The site on the bacterial growth inhibitor PemK posed a mixed chemical problem. Three acidic side chains, a phenylalanine and an arginine lay on helices beside the flexible N-terminal segment, so a binder had to accommodate charges of both signs and an aromatic ring within one patch. In what follows, all structures and effects on binding were inferred by computation, and none was observed in an experiment.

Target sequence: MGLSQYDVCLVQLDPTVGKEIKKTRPCLILSPDEMNEFSHTIIIAPMTTKDHLEIPTRIRTKFQKKIGWIALDQLGSIDKRRITKTLGAINRTCISKIKAVLKEMLID

Starting binder, a 115-residue nanobody: QVQLVESGGALVQPGGSLRLSCAASGFTISGRLVRWYRQAPGKEREWVAGMSGYGDRTSYEDSVKGRFTISRDDARNTVYLQMNSLKPEDTAVYYCNVKVDEHYWGQGTQVTVSS

A model of the two together, with the target as the first chain:
């Protein structure tokens, strides 16, 4: 599966104890393409429709005609096998904002 | 300034072979991940193969594994895709892709596999 930085993908949640109905959620791929291609894990941030508060690490975006938030404060590593589908690239106007927030959170 | 130009696409019979080339200009491919994609009529562009920046690792989509081979010649600034045992479902426009600041694409080369 060709995974690119700043694509949205669907990620399967781990089943909880008791074998609940499997659920997927949209996530933004943050890792660079060499990692995406060759490592068994990648770095993602979940996307949500539920966060209506202005949290500095959450970026409002429109994807596939729906409003949502990229929760950069919840970034994490996942096994690529949990990715069920790719949905295409995030809006380019968001990328500079994403980079700025990540730099402030993690580098500066 | 950055440009990718694919060539080598043709009409071939099932079971045939083709070698695609992608010439890069305006940057060097050395040290950069290179990929091939394809797009069949009416379908989304799909990933086919990738090669690491040092050429020591490759990856392939399952339907082409064992039939297609990605390679690179950094001295000639060129990426190749050797396609063997071609099938009608391999019919598509083939694109090379390299990320520099952003993703760059060529104009594509048409591969048609038909009897």
């Amino acid at each position: 599966m060709g995974l690119s930085q700043y694509d949205v993908c669907l990620v399967q949640l781990d089943p909880t104890v008791g074998k609940e109905i499997k659920k997927t959620r949209p996530c933004l791929i943050l890792s660079p393409d060499e990692m995406n291609e060759f490592s068994h894990t990648i770095i993602i941030a979940p996307m949500t429709t539920k966060d209506h508060l202005e949290i500095p690490t959450r970026i409002r975006t429109k994807f596939q005609k729906k409003i949502g938030w990229i929760a950069l404060d919840q970034l994490g590593s996942i096994d690529k096998r949990r990715i069920t589908k790719t949905l295409g690239a995030i809006n380019r106007t968001c990328i500079s904002k994403i980079k700025a927030v990540l730099k402030e959170m993690l580098i500066d | 300034q950055v440009q990718l130009v694919e060539s080598g696409g043709a009409l071939v019979q099932p079971g045939g072979s083709l070698r695609l080339s992608c010439a890069a200009s305006g940057f060097t491919i050395s040290g950069r991940l290179v990929r091939w994609y394809r797009q069949a009529p009416g379908k989304e562009r799909e990933w086919v193969a990738g090669m690491s920046g040092y050429g020591d690792r490759t990856s392939y989509e399952d339907s082409v594994k064992g039939r297609f081979t990605i390679s690179r010649d950094d001295a000639r600034n060129t990426v190749y895709l050797q396609m063997n045992s071609l099938k009608p479902e391999d019919t598509a426009v083939y694109y090379c892709n390299v990320k520099v600041d952003e993703h760059y694409w060529g104009q594509g080369t048409q591969v048609t596999v038909s009897s």

Residues were numbered sequentially along each chain, without an antibody numbering scheme. In the starting model, binder L33 in CDR1 rested against target D33, E37 and F38, while its neighbour R35 reached both the acidic residues and the N-terminal segment. Framework residue W47 lay against target M1, G2 and E37 and hydrogen-bonded to E37. CDR2 faced target E34, E37 and F38, and CDR3 met target D33 and R92. Each mutant was built on and compared with the current lead, initially this starting design. All edits were in the binder.

The first mutant, S52T with R57W, was a far poorer predicted binder. Both original CDR2 side chains had rested against target F38, and the mutant could not be placed reliably on the target. A branched threonine and a bulky indole may have crowded the ring, but their effects could not be separated.

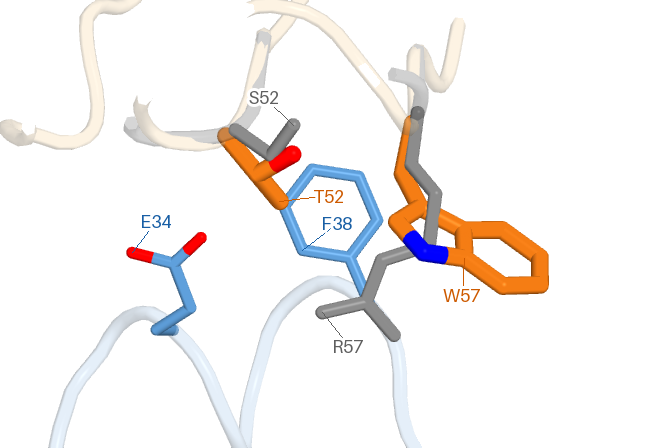
S52T and R57W overlaid on the earlier design's pose near target E34 and F38, with old side chains gray, new ones orange and target residues blue. The close-ups each come from a single predicted structure, whose polar contacts are dashed; the text follows the consensus of the predictions, so the two can differ.

R35P was predicted to diminish binding severely. The arginine had formed salt bridges with target D33 and E37 and hydrogen bonds to target S4 and the backbone of L3. Proline could offer none of these and may also have distorted the binder's backbone. No dependable pose emerged.

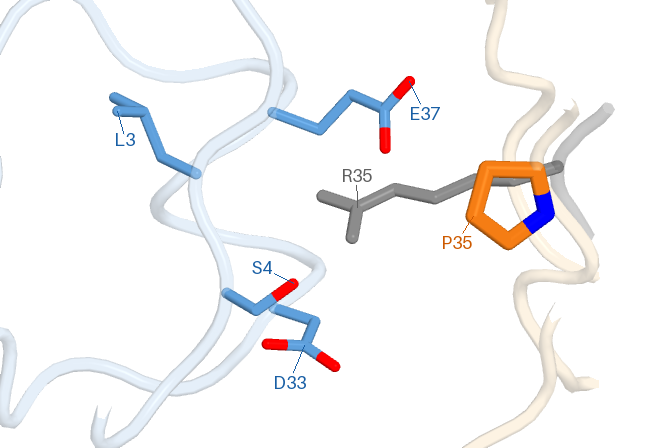
R35P with target L3, S4, D33 and E37.

With L33V, predicted affinity decreased sharply. The CDR1 leucine had spanned target D33, E37 and F38, whereas the valine mutant had no well-defined placement. Valine is also hydrophobic but is shorter and branches closer to the backbone, so reach and shape probably mattered here.

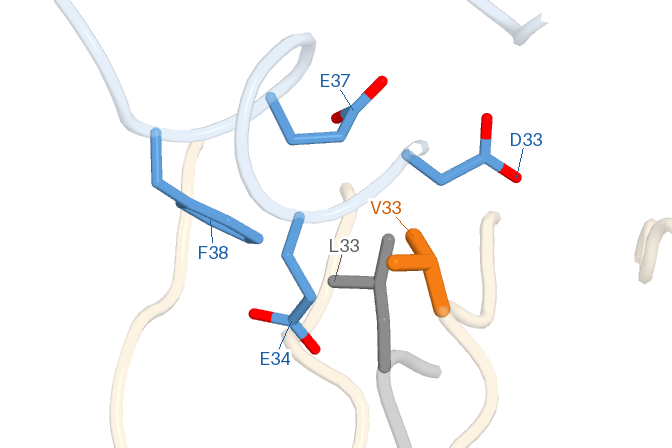
L33V with target D33, E34, E37 and F38.

Together, G50D, S52N and G53K were expected to hurt binding greatly. In CDR2, G50 had only grazed target E37 and F38, S52 had lain against F38, and the backbone of G53 had hydrogen-bonded to target E34. The mutant's position was uncertain. An aspartate beside E37 may have been repelled, although all three edits also added bulk.

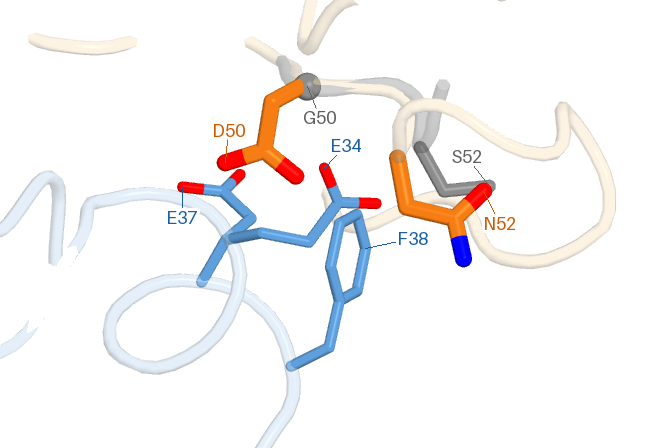
G50D and S52N overlaid on the earlier design's pose near target E34, E37 and F38.

Pairing G50H with S59R gave a much poorer predicted binder. S59 in CDR2 had sat against target E37 and hydrogen-bonded to it. Arginine might seem a natural partner for that glutamate, but no reliable complex was obtained, perhaps because one or both larger side chains lacked room.

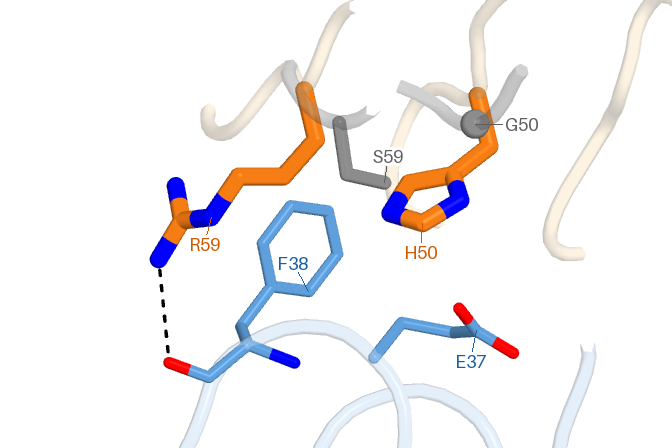
S59R and G50H with target E37 and F38.

Predicted affinity decreased with R35Y and S59T. Tyrosine removed the charge that had paired with target D33 and E37, while threonine kept a hydroxyl but added a methyl group near E37. Loss of the arginine was a plausible cause, though the unresolved pose left the contribution of S59T open.

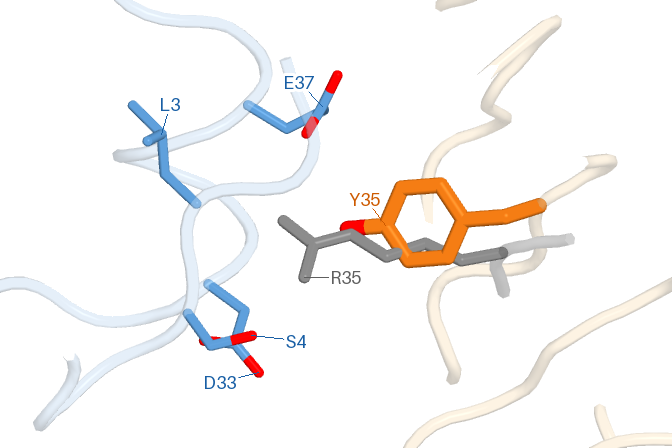
R35Y with target L3, S4, D33 and E37.

The mutant carrying G50W, T58A and H103Y was predicted to bind far more weakly. T58 had scarcely met target F38, while H103 in CDR3 had hydrogen-bonded to target D33. No trustworthy placement was found. Tryptophan in place of glycine was the most drastic change in size, but disruption of the histidine's bond could also have contributed.

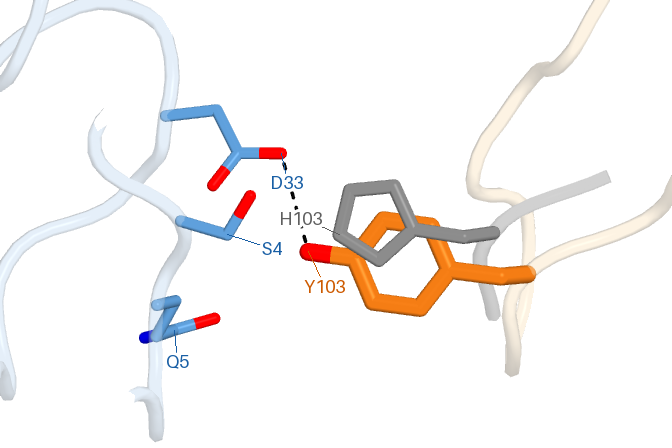
H103Y with target S4, Q5 and D33.

G53N with K99L was expected to hurt binding. G53 had engaged target E34 through its backbone, and K99 in CDR3 had lain at the edge of contact with target Q5 and D33. Asparagine may have altered the loop's shape, and leucine removed a positive charge near an acid. Without a settled pose, neither explanation could be preferred.

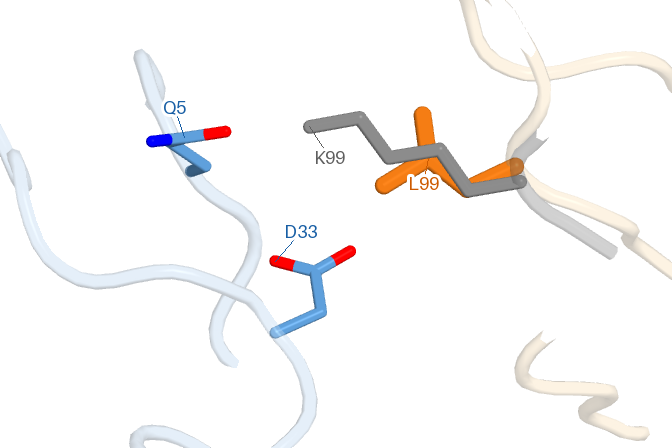
K99L with target Q5 and D33.

A large decrease in predicted affinity followed L33N and R35N. The leucine had covered part of target F38, and the arginine had linked target D33 and E37 to the N-terminal segment. Short, neutral amides could presumably supply neither that nonpolar surface nor that charge, and the mutant could not be positioned with confidence.

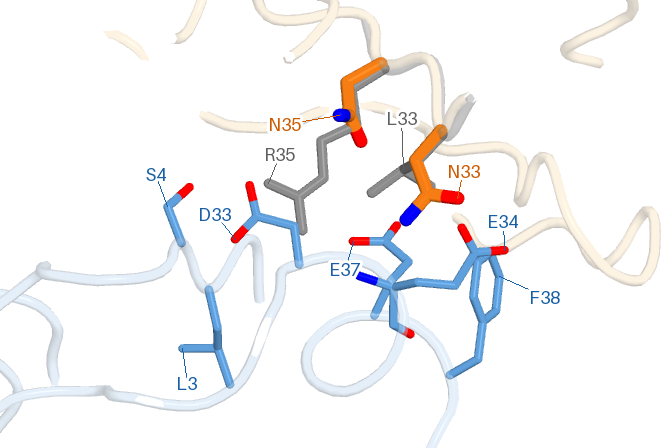
L33N and R35N overlaid on the earlier design's pose near target L3, S4, D33, E34, E37 and F38.

M51V with K99R was predicted to boost binding, and this mutant became the current lead. Position 51 in CDR2 remained marginal to target F38. Where the lysine had only brushed target Q5 and D33, R99 lay against Q5, hydrogen-bonded to it and formed a salt bridge with D33. The guanidinium group's ability to serve two partners offered the likelier explanation, although neither edit was tested alone.

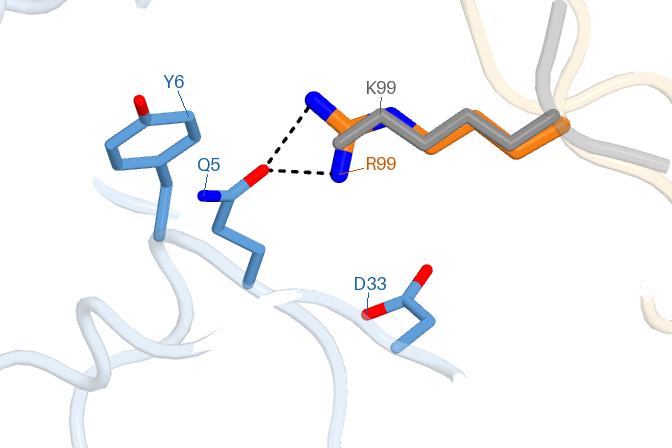
K99R with target Q5, Y6 and D33.

T58V left predicted affinity essentially unchanged and was not kept. Threonine and valine both made only glancing contact with target F38, suggesting that the hydroxyl at this CDR2 position contributed little.

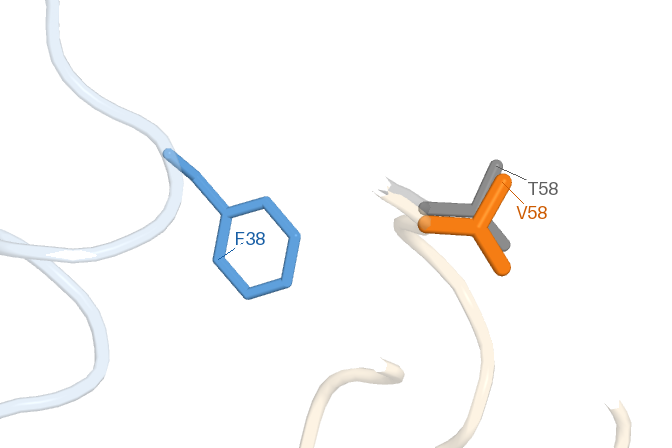
T58V with target F38.

Combining I29L, T58R and E102D yielded a better predicted binder, which took over as the current lead. Position 29 in CDR1 had no persistent target contact before or after, and position 58 stayed peripheral. In CDR3, E102 had drifted to the margin of target R92 in the preceding lead, and D102 restored the salt bridge seen at the start. The shorter acid may have been better placed, but the gain belonged to the three edits as a group.

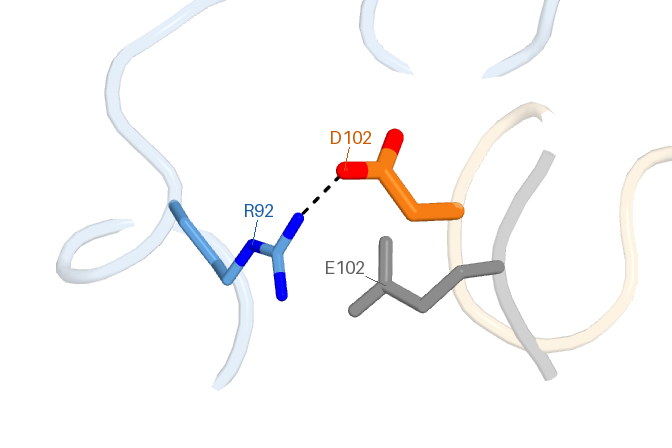
E102D with target R92.

V51M, S52A and R57Y in combination were predicted to diminish binding greatly. V51M restored a residue with little target contact. S52 and R57 had both lain against target F38, and R57 had also hydrogen-bonded to its backbone. Changing both may have loosened the hold of CDR2 on this residue, but no reliable pose was available to check that reading.

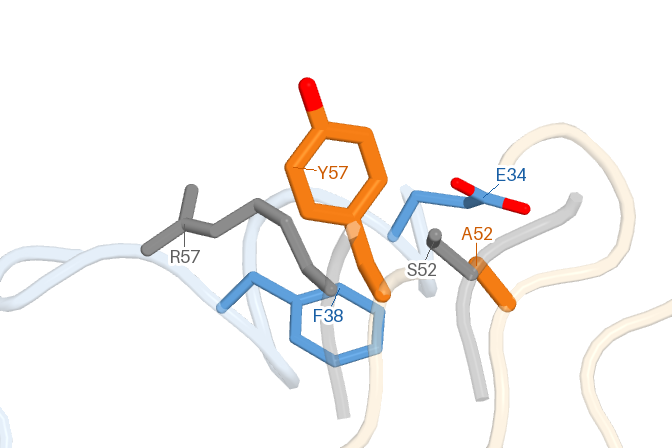
S52A and R57Y with target E34 and F38.

The mutant with R57Y and D102E was a poorer predicted binder. Y57 still rested on target F38 but lost the hydrogen bond to its backbone. Elsewhere, binder S59 no longer packed against target E37, while binder R35 gained packing with target G2 and E37. E102 kept the salt bridge to target R92, so the loss of R57 seemed the likelier cause, and either acid could evidently reach R92.

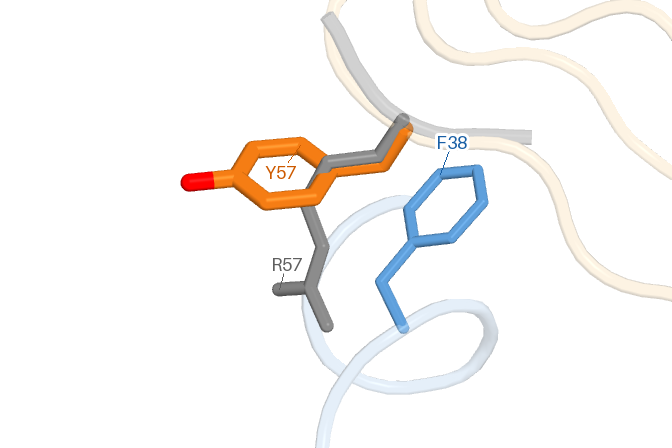
R57Y with target F38.

G50F alone was expected to hurt binding badly. The glycine had only skirted target E37 and F38, yet a phenyl ring in its place left no well-defined complex. Together with the earlier mutants containing aspartate, histidine or tryptophan here, this suggested that the apparent gap had little room for a large side chain.

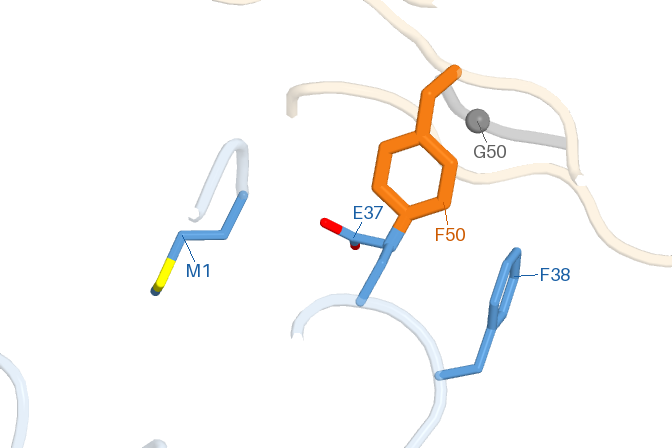
G50F with target M1, E37 and F38.

Predicted affinity fell steeply with R35H, R57K and H103N. In the current lead, R35 bonded to target L3, S4 and E37, R57 to the backbone of target F38, and H103 to target S4. The replacements were all polar, but probably could not reproduce the same reach and hydrogen-bond geometry. The mutant's placement remained unresolved.

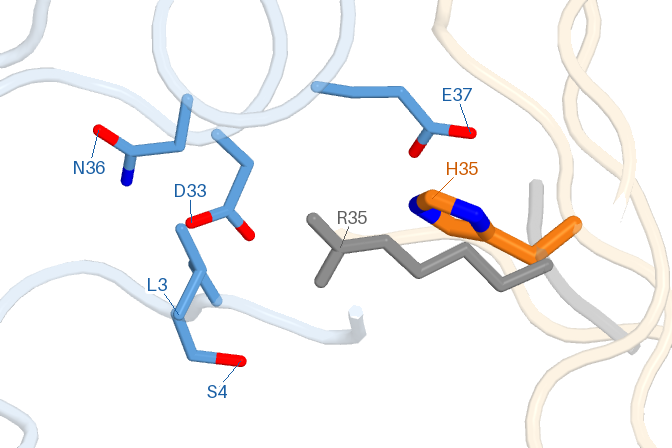
R35H with target L3, S4, D33, N36 and E37.

R35H, S59K and H103L together made a far poorer predicted binder, with no dependable pose. Histidine was shorter than R35 and likely uncharged, and leucine could not keep the hydrogen bond from H103 to target S4. Lysine replaced a compact serine that had bonded to target E37 and fitted against F38. Any charge it added near E37 did not rescue the combination.

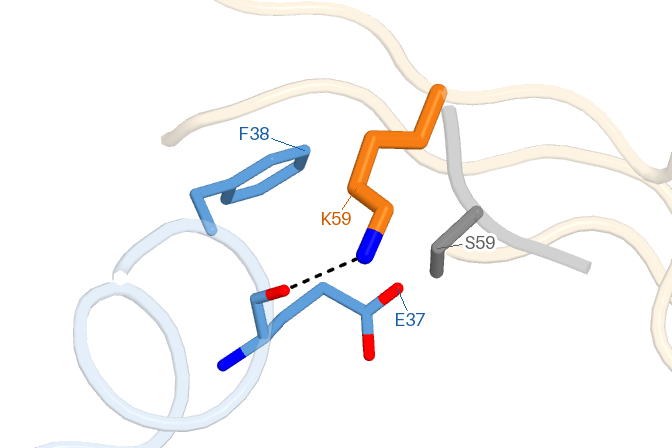
S59K with target E37 and F38.

With G55D, predicted affinity increased, and the mutant became the current lead. Neither glycine nor aspartate at this CDR2 position held a lasting target contact. Nearby, however, binder S52 gained a hydrogen bond to target E34, and binder Y54 came to rest against the same glutamate. The aspartate may have acted indirectly, by favoring a loop conformation that presented its neighbours to E34.

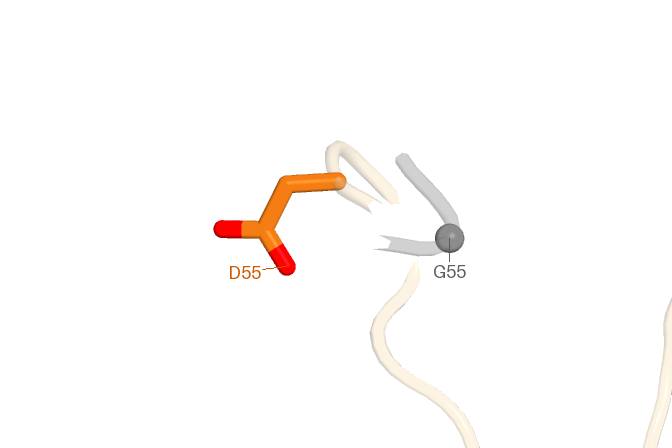
G55D, with no target residue close enough to be drawn.

R58G made no appreciable difference to predicted binding and was not adopted. Arginine and glycine alike had minimal contact with target F38. Since the whole side chain could be removed at little apparent cost, T58R had probably contributed little to the earlier gain.

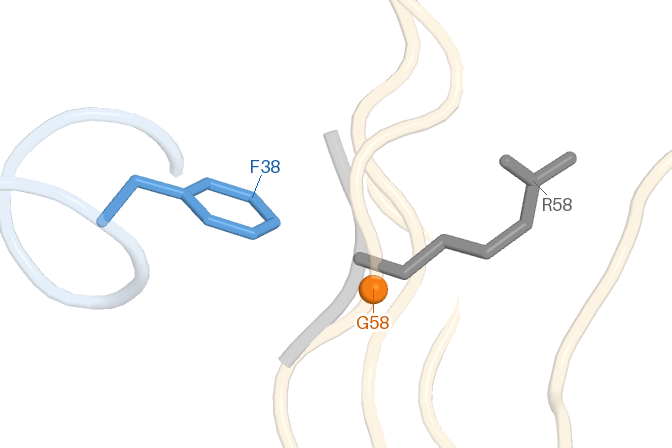
R58G with target F38.

The best design overall was the G55D mutant, which carried I29L, M51V, G55D, T58R, K99R and E102D. It was a far better predicted binder than the starting nanobody, although its modelled interface was only moderately confident.

Final sequence: QVQLVESGGALVQPGGSLRLSCAASGFTLSGRLVRWYRQAPGKEREWVAGVSGYDDRRSYEDSVKGRFTISRDDARNTVYLQMNSLKPEDTAVYYCNVRVDDHYWGQGTQVTVSS

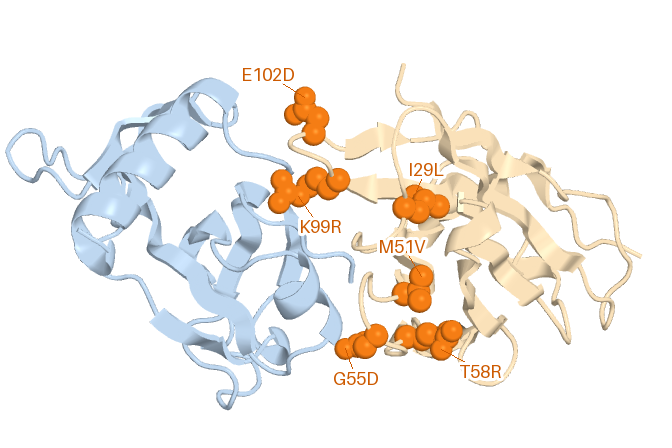
The whole final complex, with the target pale blue, the binder pale orange and side chains differing from the start shown as orange spheres.

The predictions favored a binder that met the target's acids with well-placed arginines. In the final model, binder R35 paired with target E37 and bonded to L3 and S4, R57 paired with target E34 and lay against F38, and R99 joined target D33 and Q5. An acid at binder position 102, aspartate in the best design, answered target R92. Around target E37 and F38, the models favored leucine at 33, glycine at 50 and small serines at 52 and 59, though the serines were changed only alongside other edits. Binder W47, never varied, covered the target's N-terminus, H103 bonded to target S4, and S52, G53 and Y54 engaged target E34, apparently helped by aspartate at 55. Position 58 tolerated quite different side chains.

The predictions disfavored shortening L33, adding bulk at 50 and replacing R35. Every mutant that changed R57 or put a long basic residue at 59 also fared worse, so positive charge appeared useful only where its shape and reach suited the site.